The target was 8-oxo-dGTP diphosphatase from Bacillota.

Target sequence: MVVTAALIEKDKRVLITQRKADTSQPLKWEFPGGKLEFGETPEHCLFREIQEELNVLIAIKGVFDVVSHIYGDTQVILICYRCSYISGKLMPLECCAFEWATPENILQYDLAAADIPVARKWSSRRLTISPKG

Starting minibinder sequence: DDDDDDDDEDEAIVLKNLRLMLDTLEYWLKKGDYKGALRFMRNIAENSEEFGEEALAFLEQYAEDYGVDLSPLIKEVREYYERERRRRQQ

Predicted starting complex, target first:
Amino acid sequence: MVVTAALIEKDKRVLITQRKADTSQPLKWEFPGGKLEFGETPEHCLFREIQEELNVLIAIKGVFDVVSHIYGDTQVILICYRCSYISGKLMPLECCAFEWATPENILQYDLAAADIPVARKWSSRRLTISPKG
Amino acid sequence: DDDDDDDDEDEAIVLKNLRLMLDTLEYWLKKGDYKGALRFMRNIAENSEEFGEEALAFLEQYAEDYGVDLSPLIKEVREYYERERRRRQQ
């Protein structure tokens, strides 16, 4: 199963969304995105999913990370893209909540297991670059 | 490798976004999801008059090429874009 995710950065923060209570992995935090549909490219899937889920436009800059994770008998290939926030009013159209996490606090959120490696990589890079300027 | 899509080049990013925008619009039109198309077109108008005009031109061409009556959608988008244009000029 291929899932796309967006690492949407704005003002040295990254956007994460909270899953609804009545879904798989209820109330877990994740990078926004969705499952690749037949016939879509990964970038098209991501651009569409972010608009559907959050009502925002993003610029996709490139692949940040690819993670393989196994949930029971399902293997997920998570393709995470570096993205910039361009415009649109953030609206939780398909999620319970959203927050702009900092490099310092992102690992304190109850993240979905597949998203943890991505969050660790992003946080580590930002703290390494940022602290001494 | 991302030689063609260098992060430092705003023009390359703009062109990539335009292509993604039109591909996304075509996806919804082919599925007949006009509610999704309308919401997407409104969001474009909030962001960029230039992208909005390109997307509207695409709608008009798509309707002609496929012989699909998109008149209600095109009218609603045009009216919304005119309101956004006036808002941006203030």
């Amino acid at each position: 199963m291929v899932v796309t995710a967006a690492l949407i950065e704005k003002d040295k923060r990254v956007l994460i969304t909270q899953r609804k209570a009545d879904t798989s992995q209820p109330l877990k935090w994740e990078f926004p995105g969705g499952k690749l549909e037949f016939g879509e490219t990964p970038e098209h899937c991501l651009f569409r999913e972010i608009q559907e889920e959050l009502n925002v436009l993003i610029a996709i800059k490139g692949v940040f990370d690819v993670v393989s994770h196994i949930y029971g008998d399902t293997q997920v290939i998570l393709i995470c893209y570096r993205c910039s926030y361009i415009s649109g009013k953030l609206m939780p159209l398909e999620c319970c909540a959203f927050e702009w996490a900092t490099p310092e606090n992102i690992l304190q959120y109850d993240l979905a297991a597949a998203d943890i490696p991505v969050a660790r990589k992003w946080s580590s890079r930002r703290l390494t670059i940022s602290p001494k300027g | 490798d991302d030689d063609d899509d260098d992060d430092d080049e705003d023009e390359a990013i703009v062109l990539k976004n335009l292509r993604l925008m039109l591909d996304t619009l075509e996806y919804w039109l082919k599925k007949g999801d006009y509610k999704g198309a309308l919401r997407f077109m409104r969001n474009i108008a909030e962001n960029s008059e230039e992208f909005g005009e390109e997307a509207l031109a695409f709608l008009e061409q798509y309707a002609e090429d496929y012989g699909v009556d998109l008149s209600p959608l095109i009218k609603e988008v045009r009216e919304y874009y005119e309101r956004e244009r006036r808002r941006r000029q203030q």

Every structure and binding outcome described here was computed, and nothing was measured.

## Trial 1: Phe40→Trp

The Phe40→Trp variant was predicted to engage the target less strongly than the starting design, the first reference. Phe40, in the binder's second helix, had rested against the target's Phe47, Gln51 and Leu57. The variant could not be placed reliably, so its contacts were unknown, though the larger indole may have been hard to accommodate. The mutation was dropped.

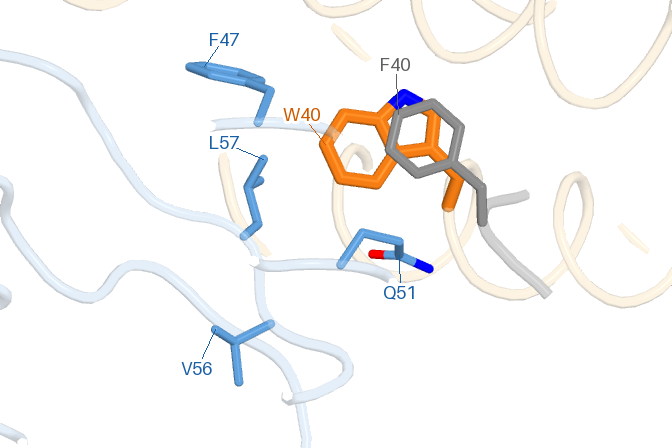
Phe40→Trp near target Phe47, Gln51, Val56 and Leu57, with the old side chain gray, the new one orange and target residues blue. In every panel, a dashed line is a polar contact in that particular model; the text counts only contacts that most of the models share.

## Trial 2: Lys31→Gln

With Lys31→Gln, the binder was expected to bind about as strongly as the reference. Lys31, in the first helix, had no consistent partner on the target, so removing its charge probably cost little. The variant's position on the target was uncertain, and Lys31 stayed.

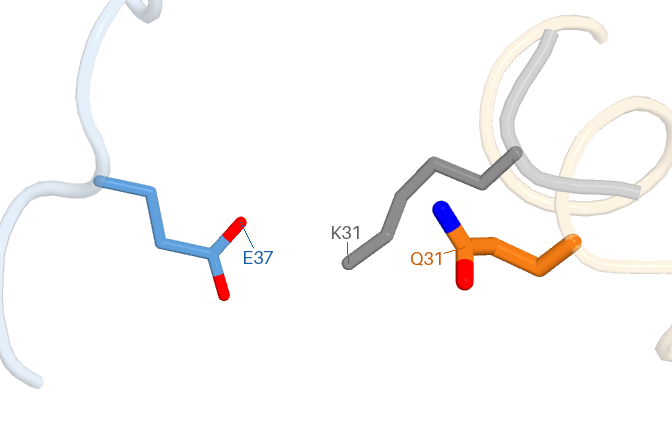
Lys31→Gln near target Glu37.

## Trial 3: Arg39→Tyr

Under Arg39→Tyr, predicted affinity moved downward. Arg39, in the second helix, had only brushed the target's Gln51, Glu52, Asn55 and Leu93. A flexible cation may have suited this largely polar patch better than a rigid ring, but no dependable model of the variant complex emerged to support that idea. Arg39 was retained.

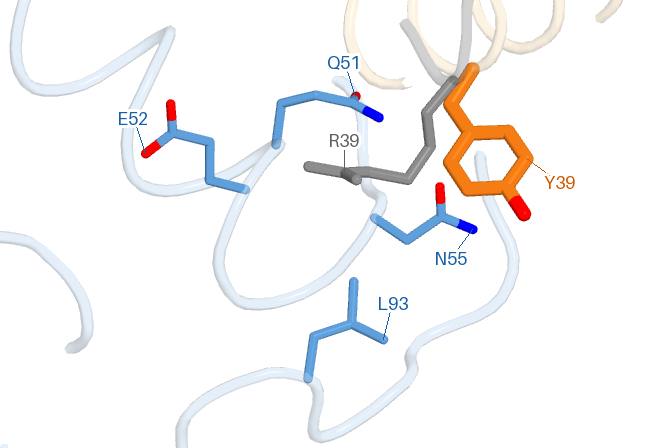
Arg39→Tyr beside target Gln51, Glu52, Asn55 and Leu93.

## Trial 4: Phe40→Arg

The Phe40→Arg variant engaged the target less strongly than the reference in the prediction. As with tryptophan, its binding arrangement was unresolved. Arginine would have brought a long, charged side chain toward the target's nonpolar Phe47 and Leu57, and shedding water from a charge is costly without a partner. This mutation was also dropped.

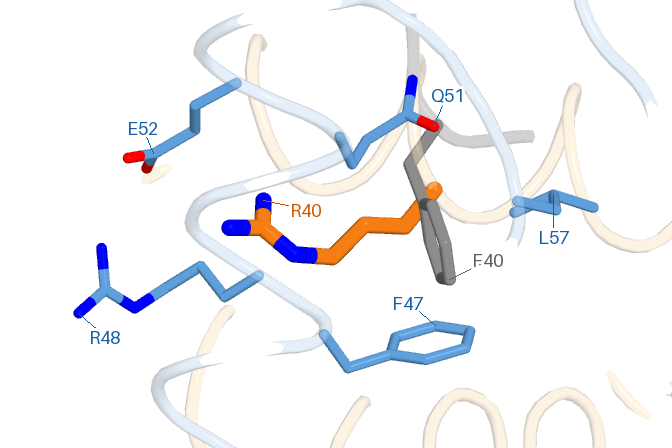
Phe40→Arg, with the variant overlaid on the earlier design's pose, near target Phe47, Arg48, Gln51, Glu52 and Leu57.

## Trial 5: Tyr27→His

Given Tyr27→His, the binder was predicted to bind about as strongly as before. Tyr27, in the first helix, had hydrogen-bonded to the target's Glu37 and leaned on His44 and Arg48. The shorter histidine kept only Arg48, and the binder's Asn47 stopped nestling against target Ser87. These losses did not explain the unchanged outcome, and Tyr27 stayed.

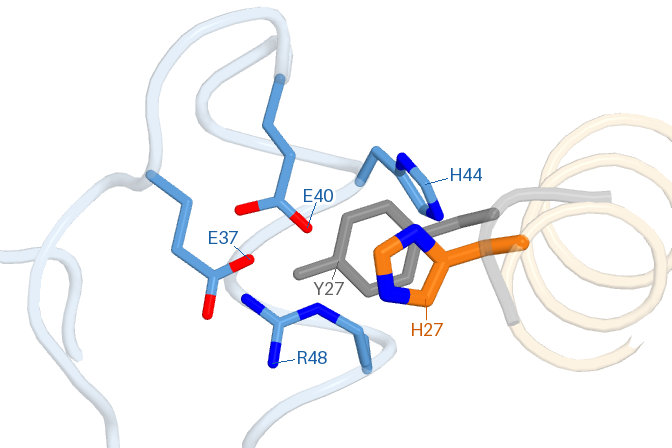
Tyr27→His among target Glu37, Glu40, His44 and Arg48.

## Trial 6: Asp23→Leu and Asn47→Ala

Under Asp23→Leu and Asn47→Ala together, computed affinity rose. Position 23, in the first helix, grazed the target's His44 both before and after. Asn47, in the second helix, had lain against target Ser87 and hydrogen-bonded to it, whereas alanine made only light contact with Leu57, Ile86 and Ser87. A small nonpolar group may have fitted these strand residues more easily, although this trial alone could not apportion the credit. The double mutant became the reference.

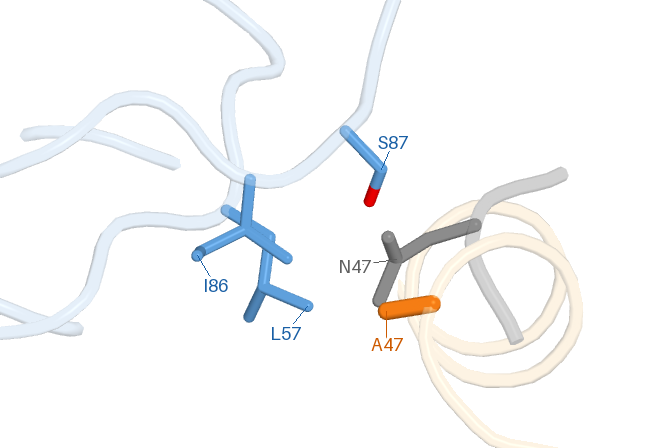
Asn47→Ala facing target Leu57, Ile86 and Ser87.

## Trial 7: Asp5→Asn

The Asp5→Asn variant was modelled as engaging the target about as strongly as the reference. Position 5 lay in the acidic stretch that began the first helix, and neither side chain held a lasting contact with the target. Neutralizing it apparently mattered little, and the mutation was not kept.

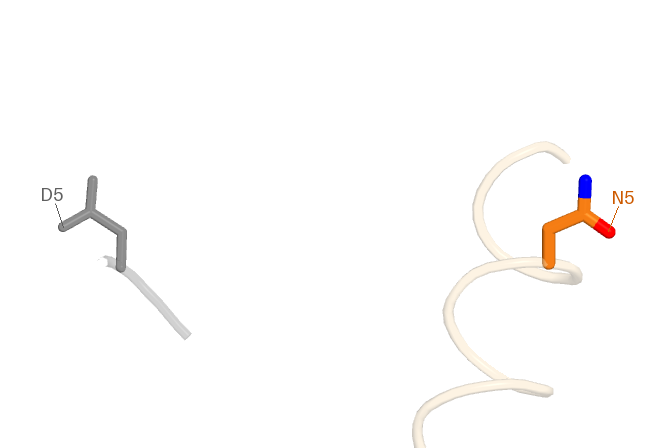
Asp5→Asn, with the old binder overlaid on the new pose and no target residue near enough to draw.

## Trial 8: Asp4→Asn and Glu46→Met

Carrying Asp4→Asn and Glu46→Met, the binder was expected to bind about as strongly as the reference. Asp4, early in the first helix, had formed a salt bridge with target Arg126 while sitting near the like charge of target Glu9. Asparagine gave up both attraction and repulsion, which may have cancelled. In the second helix, Met46 only skimmed target Ser87, where glutamate had rested more firmly, and the binder's Thr24 lost a hydrogen bond to target His44. Neither mutation was kept.

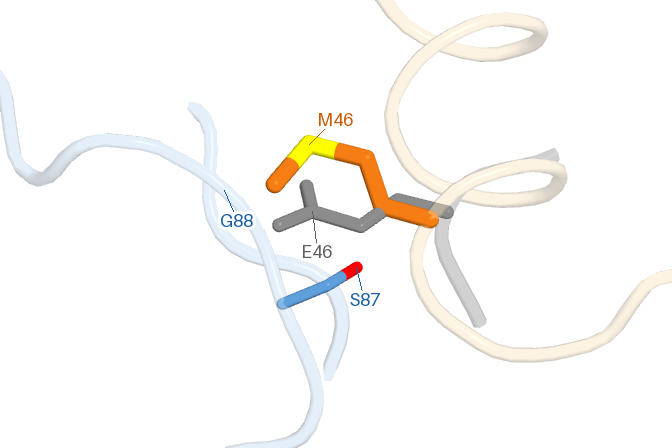
Glu46→Met beside target Ser87 and Gly88.

## Trial 9: Leu23→Asp

Under Leu23→Asp, predicted affinity stayed essentially level. Both side chains made only glancing contact with the target's His44. Because this reversal undid half of trial 6 without an evident penalty, it pointed to Asn47→Ala as the main source of that gain, despite the hydrogen bond sacrificed. The reference kept Leu23.

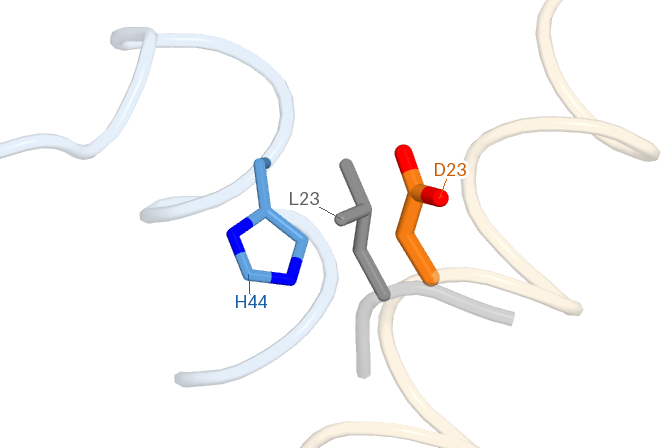
Leu23→Asp next to target His44.

## Trial 10: Ile13→Leu and Gly36→Arg

The variant with Ile13→Leu and Gly36→Arg was predicted to engage the target more strongly than the reference. Leu13, in the first helix, lay against target Lys61 just as isoleucine had. In the second helix, Gly36 had offered no stable contact, but arginine reached along target Glu52 and formed a salt bridge with Glu94. The binder's Trp28 also gained contact with target Arg48. A cation beside acidic residues was a plausible explanation, though neither mutation was tested alone. Both were carried forward.

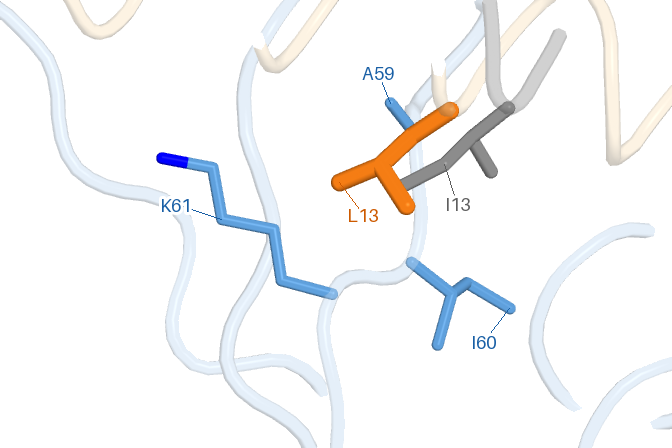
Ile13→Leu near target Ala59, Ile60 and Lys61.

## Trial 11: Trp28→Phe

With Trp28→Phe, the binder was expected to bind more strongly. Trp28, in the first helix, had covered the target's Arg48, Gln51 and Glu52 and hydrogen-bonded to Glu52. Phenylalanine kept only the nonpolar contacts with Gln51 and Glu52, but its neighbours adjusted. The binder's Lys31 formed a salt bridge with target Glu52, Arg36 hydrogen-bonded to that glutamate's backbone, and Tyr27 traded its contact with target His44 for a closer fit against Glu37. The smaller ring may have allowed this rearrangement, and the variant became the reference.

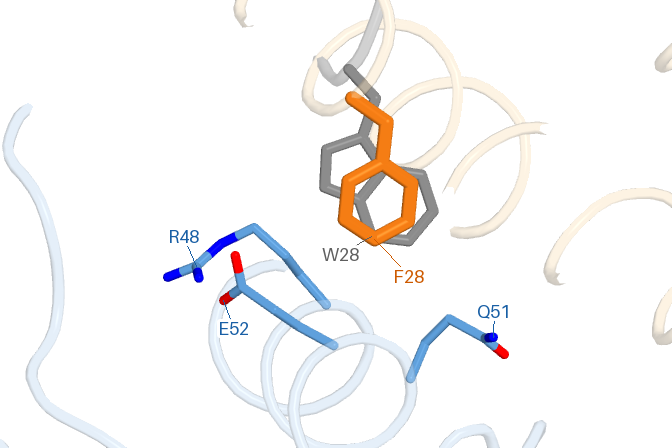
Trp28→Phe against target Arg48, Gln51 and Glu52.

## Trial 12: Thr24→Tyr and Arg36→Ile

Under Thr24→Tyr and Arg36→Ile, computed affinity fell sharply. Thr24, in the first helix, had sat against the target's Phe47 and Arg48. Tyrosine kept Arg48, reached His44 and hydrogen-bonded to Glu40, but left Phe47. Ile36 still touched target Glu52, yet lost arginine's backbone hydrogen bond and its salt bridge with Glu94.

Elsewhere, the binder's Asn17, Phe28 and Asn43 gained contacts, while Tyr27 drew back from target Glu37. Bulk at position 24, lost charge at position 36, or both could have been responsible. The pair was discarded.

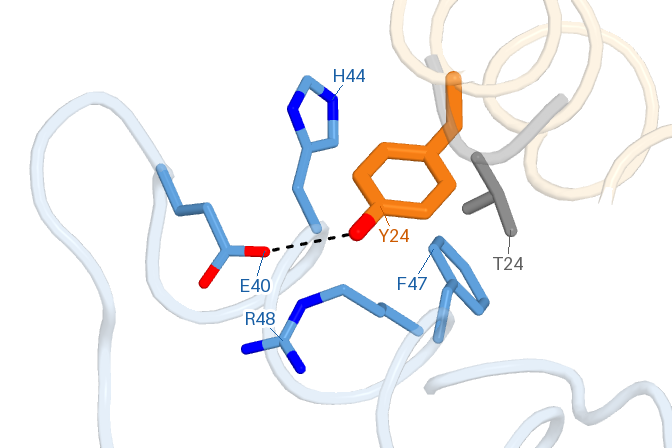
Thr24→Tyr among target Glu40, His44, Phe47 and Arg48.

## Trial 13: Asp5→Trp

The Asp5→Trp variant engaged the target about as strongly as the reference in the prediction. Where aspartate had no steady partner, tryptophan settled against the target's Leu7, Phe64, Arg82 and Arg126. The contacts did not explain why this brought no gain, though the highly charged start of the helix may have been too mobile to anchor. Asp5 stayed.

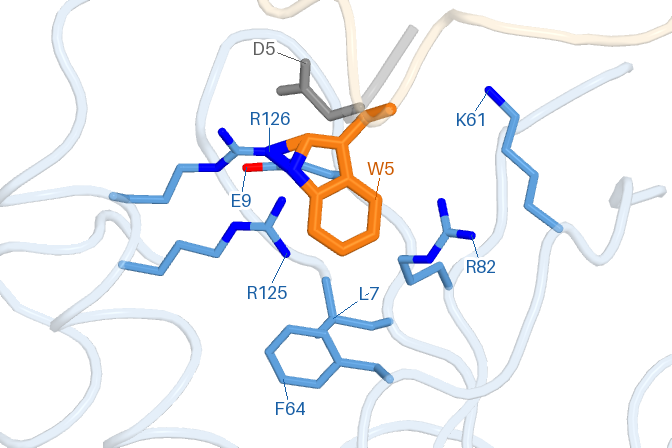
Asp5→Trp near target Leu7, Phe64, Arg82 and Arg126.

## Trial 14: Phe40→Leu

Given Phe40→Leu, the binder was predicted to bind more strongly. Leucine kept the contact with target Gln51 but gave up Phe47 and Leu57. Along the same helix, Arg39 settled against target Leu93, Asn43 met Leu57, and Glu46 hydrogen-bonded to the backbone of Gly88, although Lys31 lost its salt bridge with Glu52.

A smaller side chain may have let the second helix seat more closely. That reading also fitted the bulkier tryptophan and longer arginine, though those were tried in an earlier background. This variant became the reference.

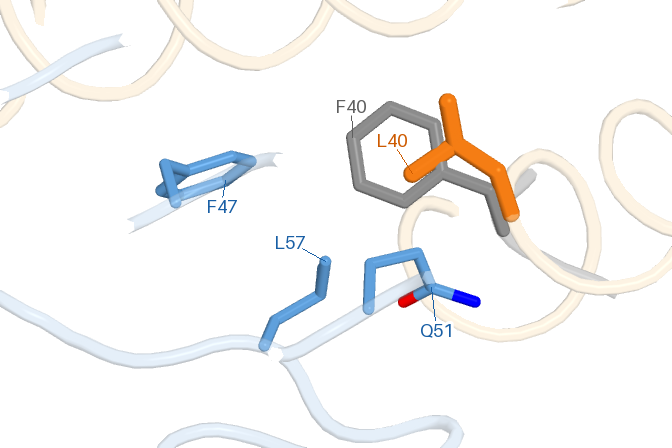
Phe40→Leu beside target Phe47, Gln51 and Leu57.

## Trial 15: Arg87→Asp

Under Arg87→Asp, modelled affinity hardly moved. Position 87 lay in the binder's fourth helix, and neither residue made a persistent contact with the target, which probably explained why even a charge reversal was tolerated. Arg87 was retained.

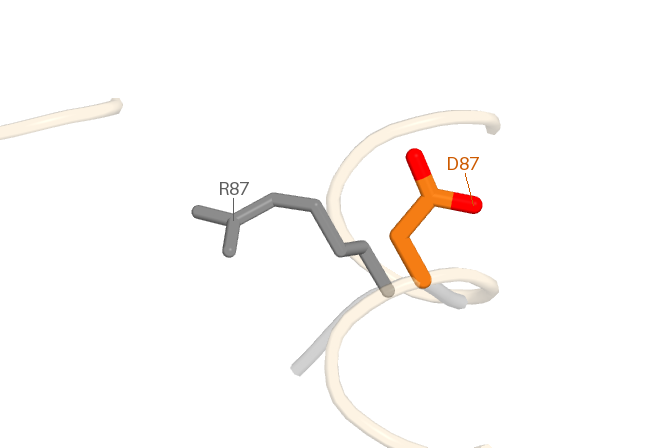
Arg87→Asp, with no target residue close enough to be shown.

## Trial 16: Lys16→Arg

The Lys16→Arg variant was predicted to engage the target about as strongly as the reference. Lys16, in the first helix, had formed a salt bridge with target Glu43 and a hydrogen bond to the backbone of Ile60. Arginine kept only the hydrogen bond, suggesting that the salt bridge contributed little. Lys16 stayed.

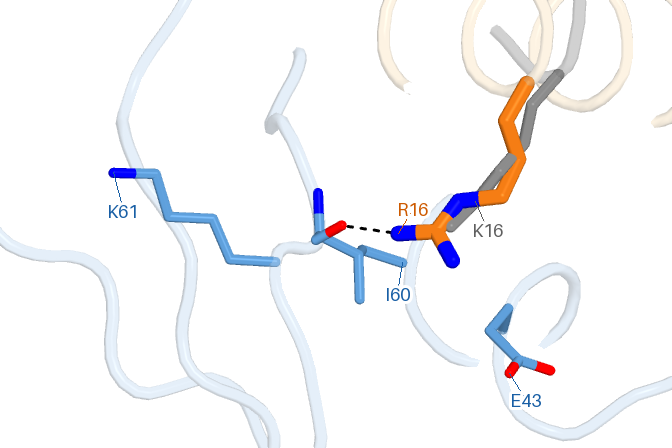
Lys16→Arg near target Glu43, Ile60 and Lys61.

## Trial 17: Glu64→Arg

With Glu64→Arg, the binder was expected to bind just about as strongly. This third-helix position had no regular contact with the target whichever charge it carried, consistent with the lack of effect. The reference was unchanged.

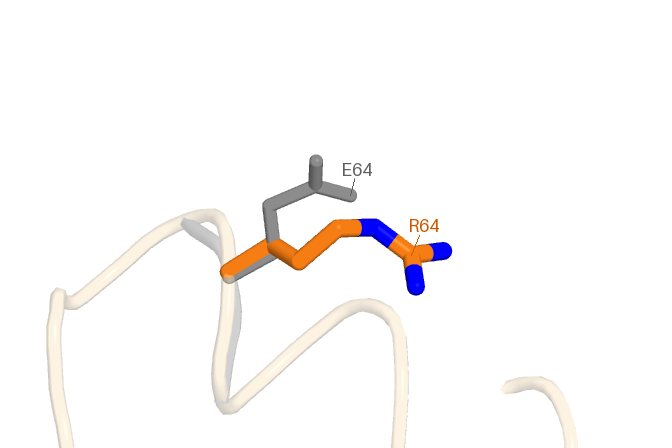
Glu64→Arg, with no target residue within drawing range.

## Trial 18: Lys16→Leu and Leu23→Met

Under Lys16→Leu and Leu23→Met, predicted affinity held roughly steady. Leu16 lost lysine's links to target Glu43 and Ile60, while Met23 rested on His44 as leucine by then did. Along the first helix, Asn17, Leu20 and Met21 gained contacts with target Ala59, Glu43 and Leu57, respectively, which may have offset the loss. Neither mutation was adopted.

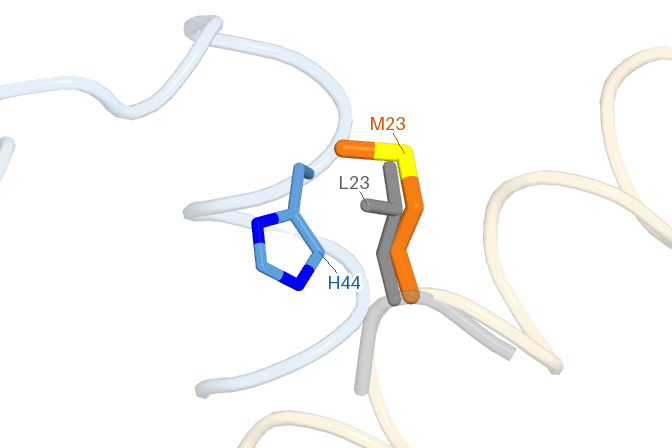
Leu23→Met against target His44.

## Trial 19: Met21→Trp and Arg36→Ala

The variant with Met21→Trp and Arg36→Ala was predicted to engage the target far less strongly than the reference. Met21, in the first helix, had touched target Phe47. Tryptophan kept that contact, added Leu57 and Ile86, and hydrogen-bonded to the backbone of Ile58, while the binder's Asn17 and Leu20 also gained contacts.

Ala36, however, lost all of arginine's interactions with target Glu52 and Glu94, and the binder's Tyr27 and Arg39 loosened from target Glu37 and Leu93. Both large drops thus involved removing Arg36, but each also added a bulky ring, so the cause remained unseparated. The pair was discarded.

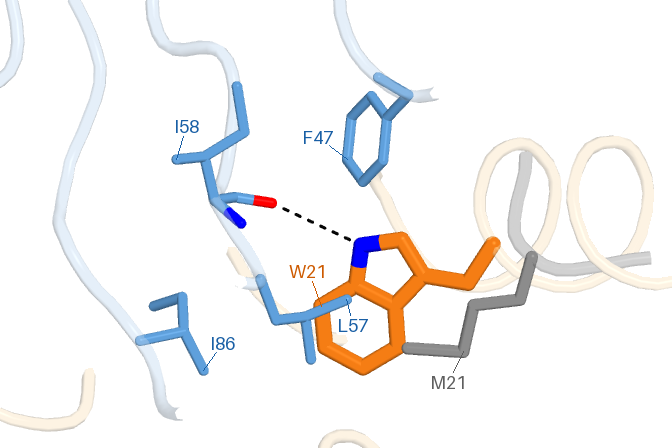
Met21→Trp among target Phe47, Leu57, Ile58 and Ile86.

## The resulting design

The best design came from trial 14 and carried Ile13→Leu, Asp23→Leu, Trp28→Phe, Gly36→Arg, Phe40→Leu and Asn47→Ala. It was predicted to bind far more strongly than the starting design, with a confidently modelled interface.

Final sequence: DDDDDDDDEDEALVLKNLRLMLLTLEYFLKKGDYKRALRLMRNIAEASEEFGEEALAFLEQYAEDYGVDLSPLIKEVREYYERERRRRQQ

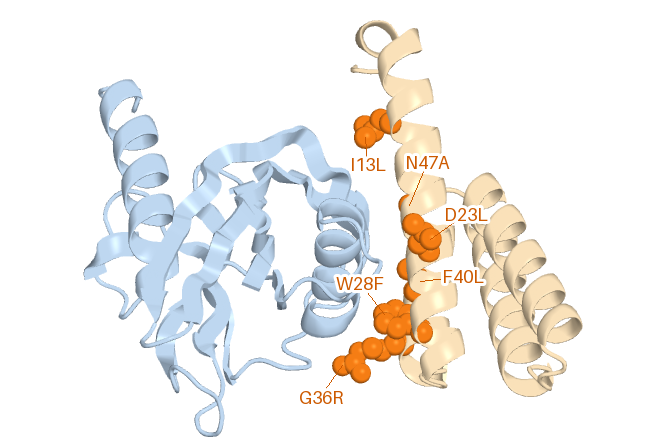
The whole final complex, with the target pale blue, the binder pale orange and side chains that differ from the start as orange spheres.

## What the predictions favored

The predictions favored a binder whose first helix laid Leu20, Met21, Thr24, Tyr27 and Phe28 along the target helix bearing His44, Phe47, Arg48, Gln51 and Glu52. From the second helix, Asn43 hydrogen-bonded to target Gln51, Asn55 and Ser87, and Glu46 reached the backbone of Gly88.

The preferred binder side chains were often the smaller ones: phenylalanine over tryptophan at 28, leucine over phenylalanine at 40, and alanine over asparagine at 47. Arginine was favored over tyrosine at 39 and appeared valuable at 36, facing target Glu52 and Glu94, although position 36 was never changed alone. Binder positions 5, 16, 23, 64 and 87 tolerated the substitutions tried.

The predictions argued against tryptophan or arginine at 40, and against replacing Arg36 while adding a large ring at 21 or 24. New contacts alone did not reliably raise predicted affinity, and compact side chains that seemed to let their neighbours reach the target fared better.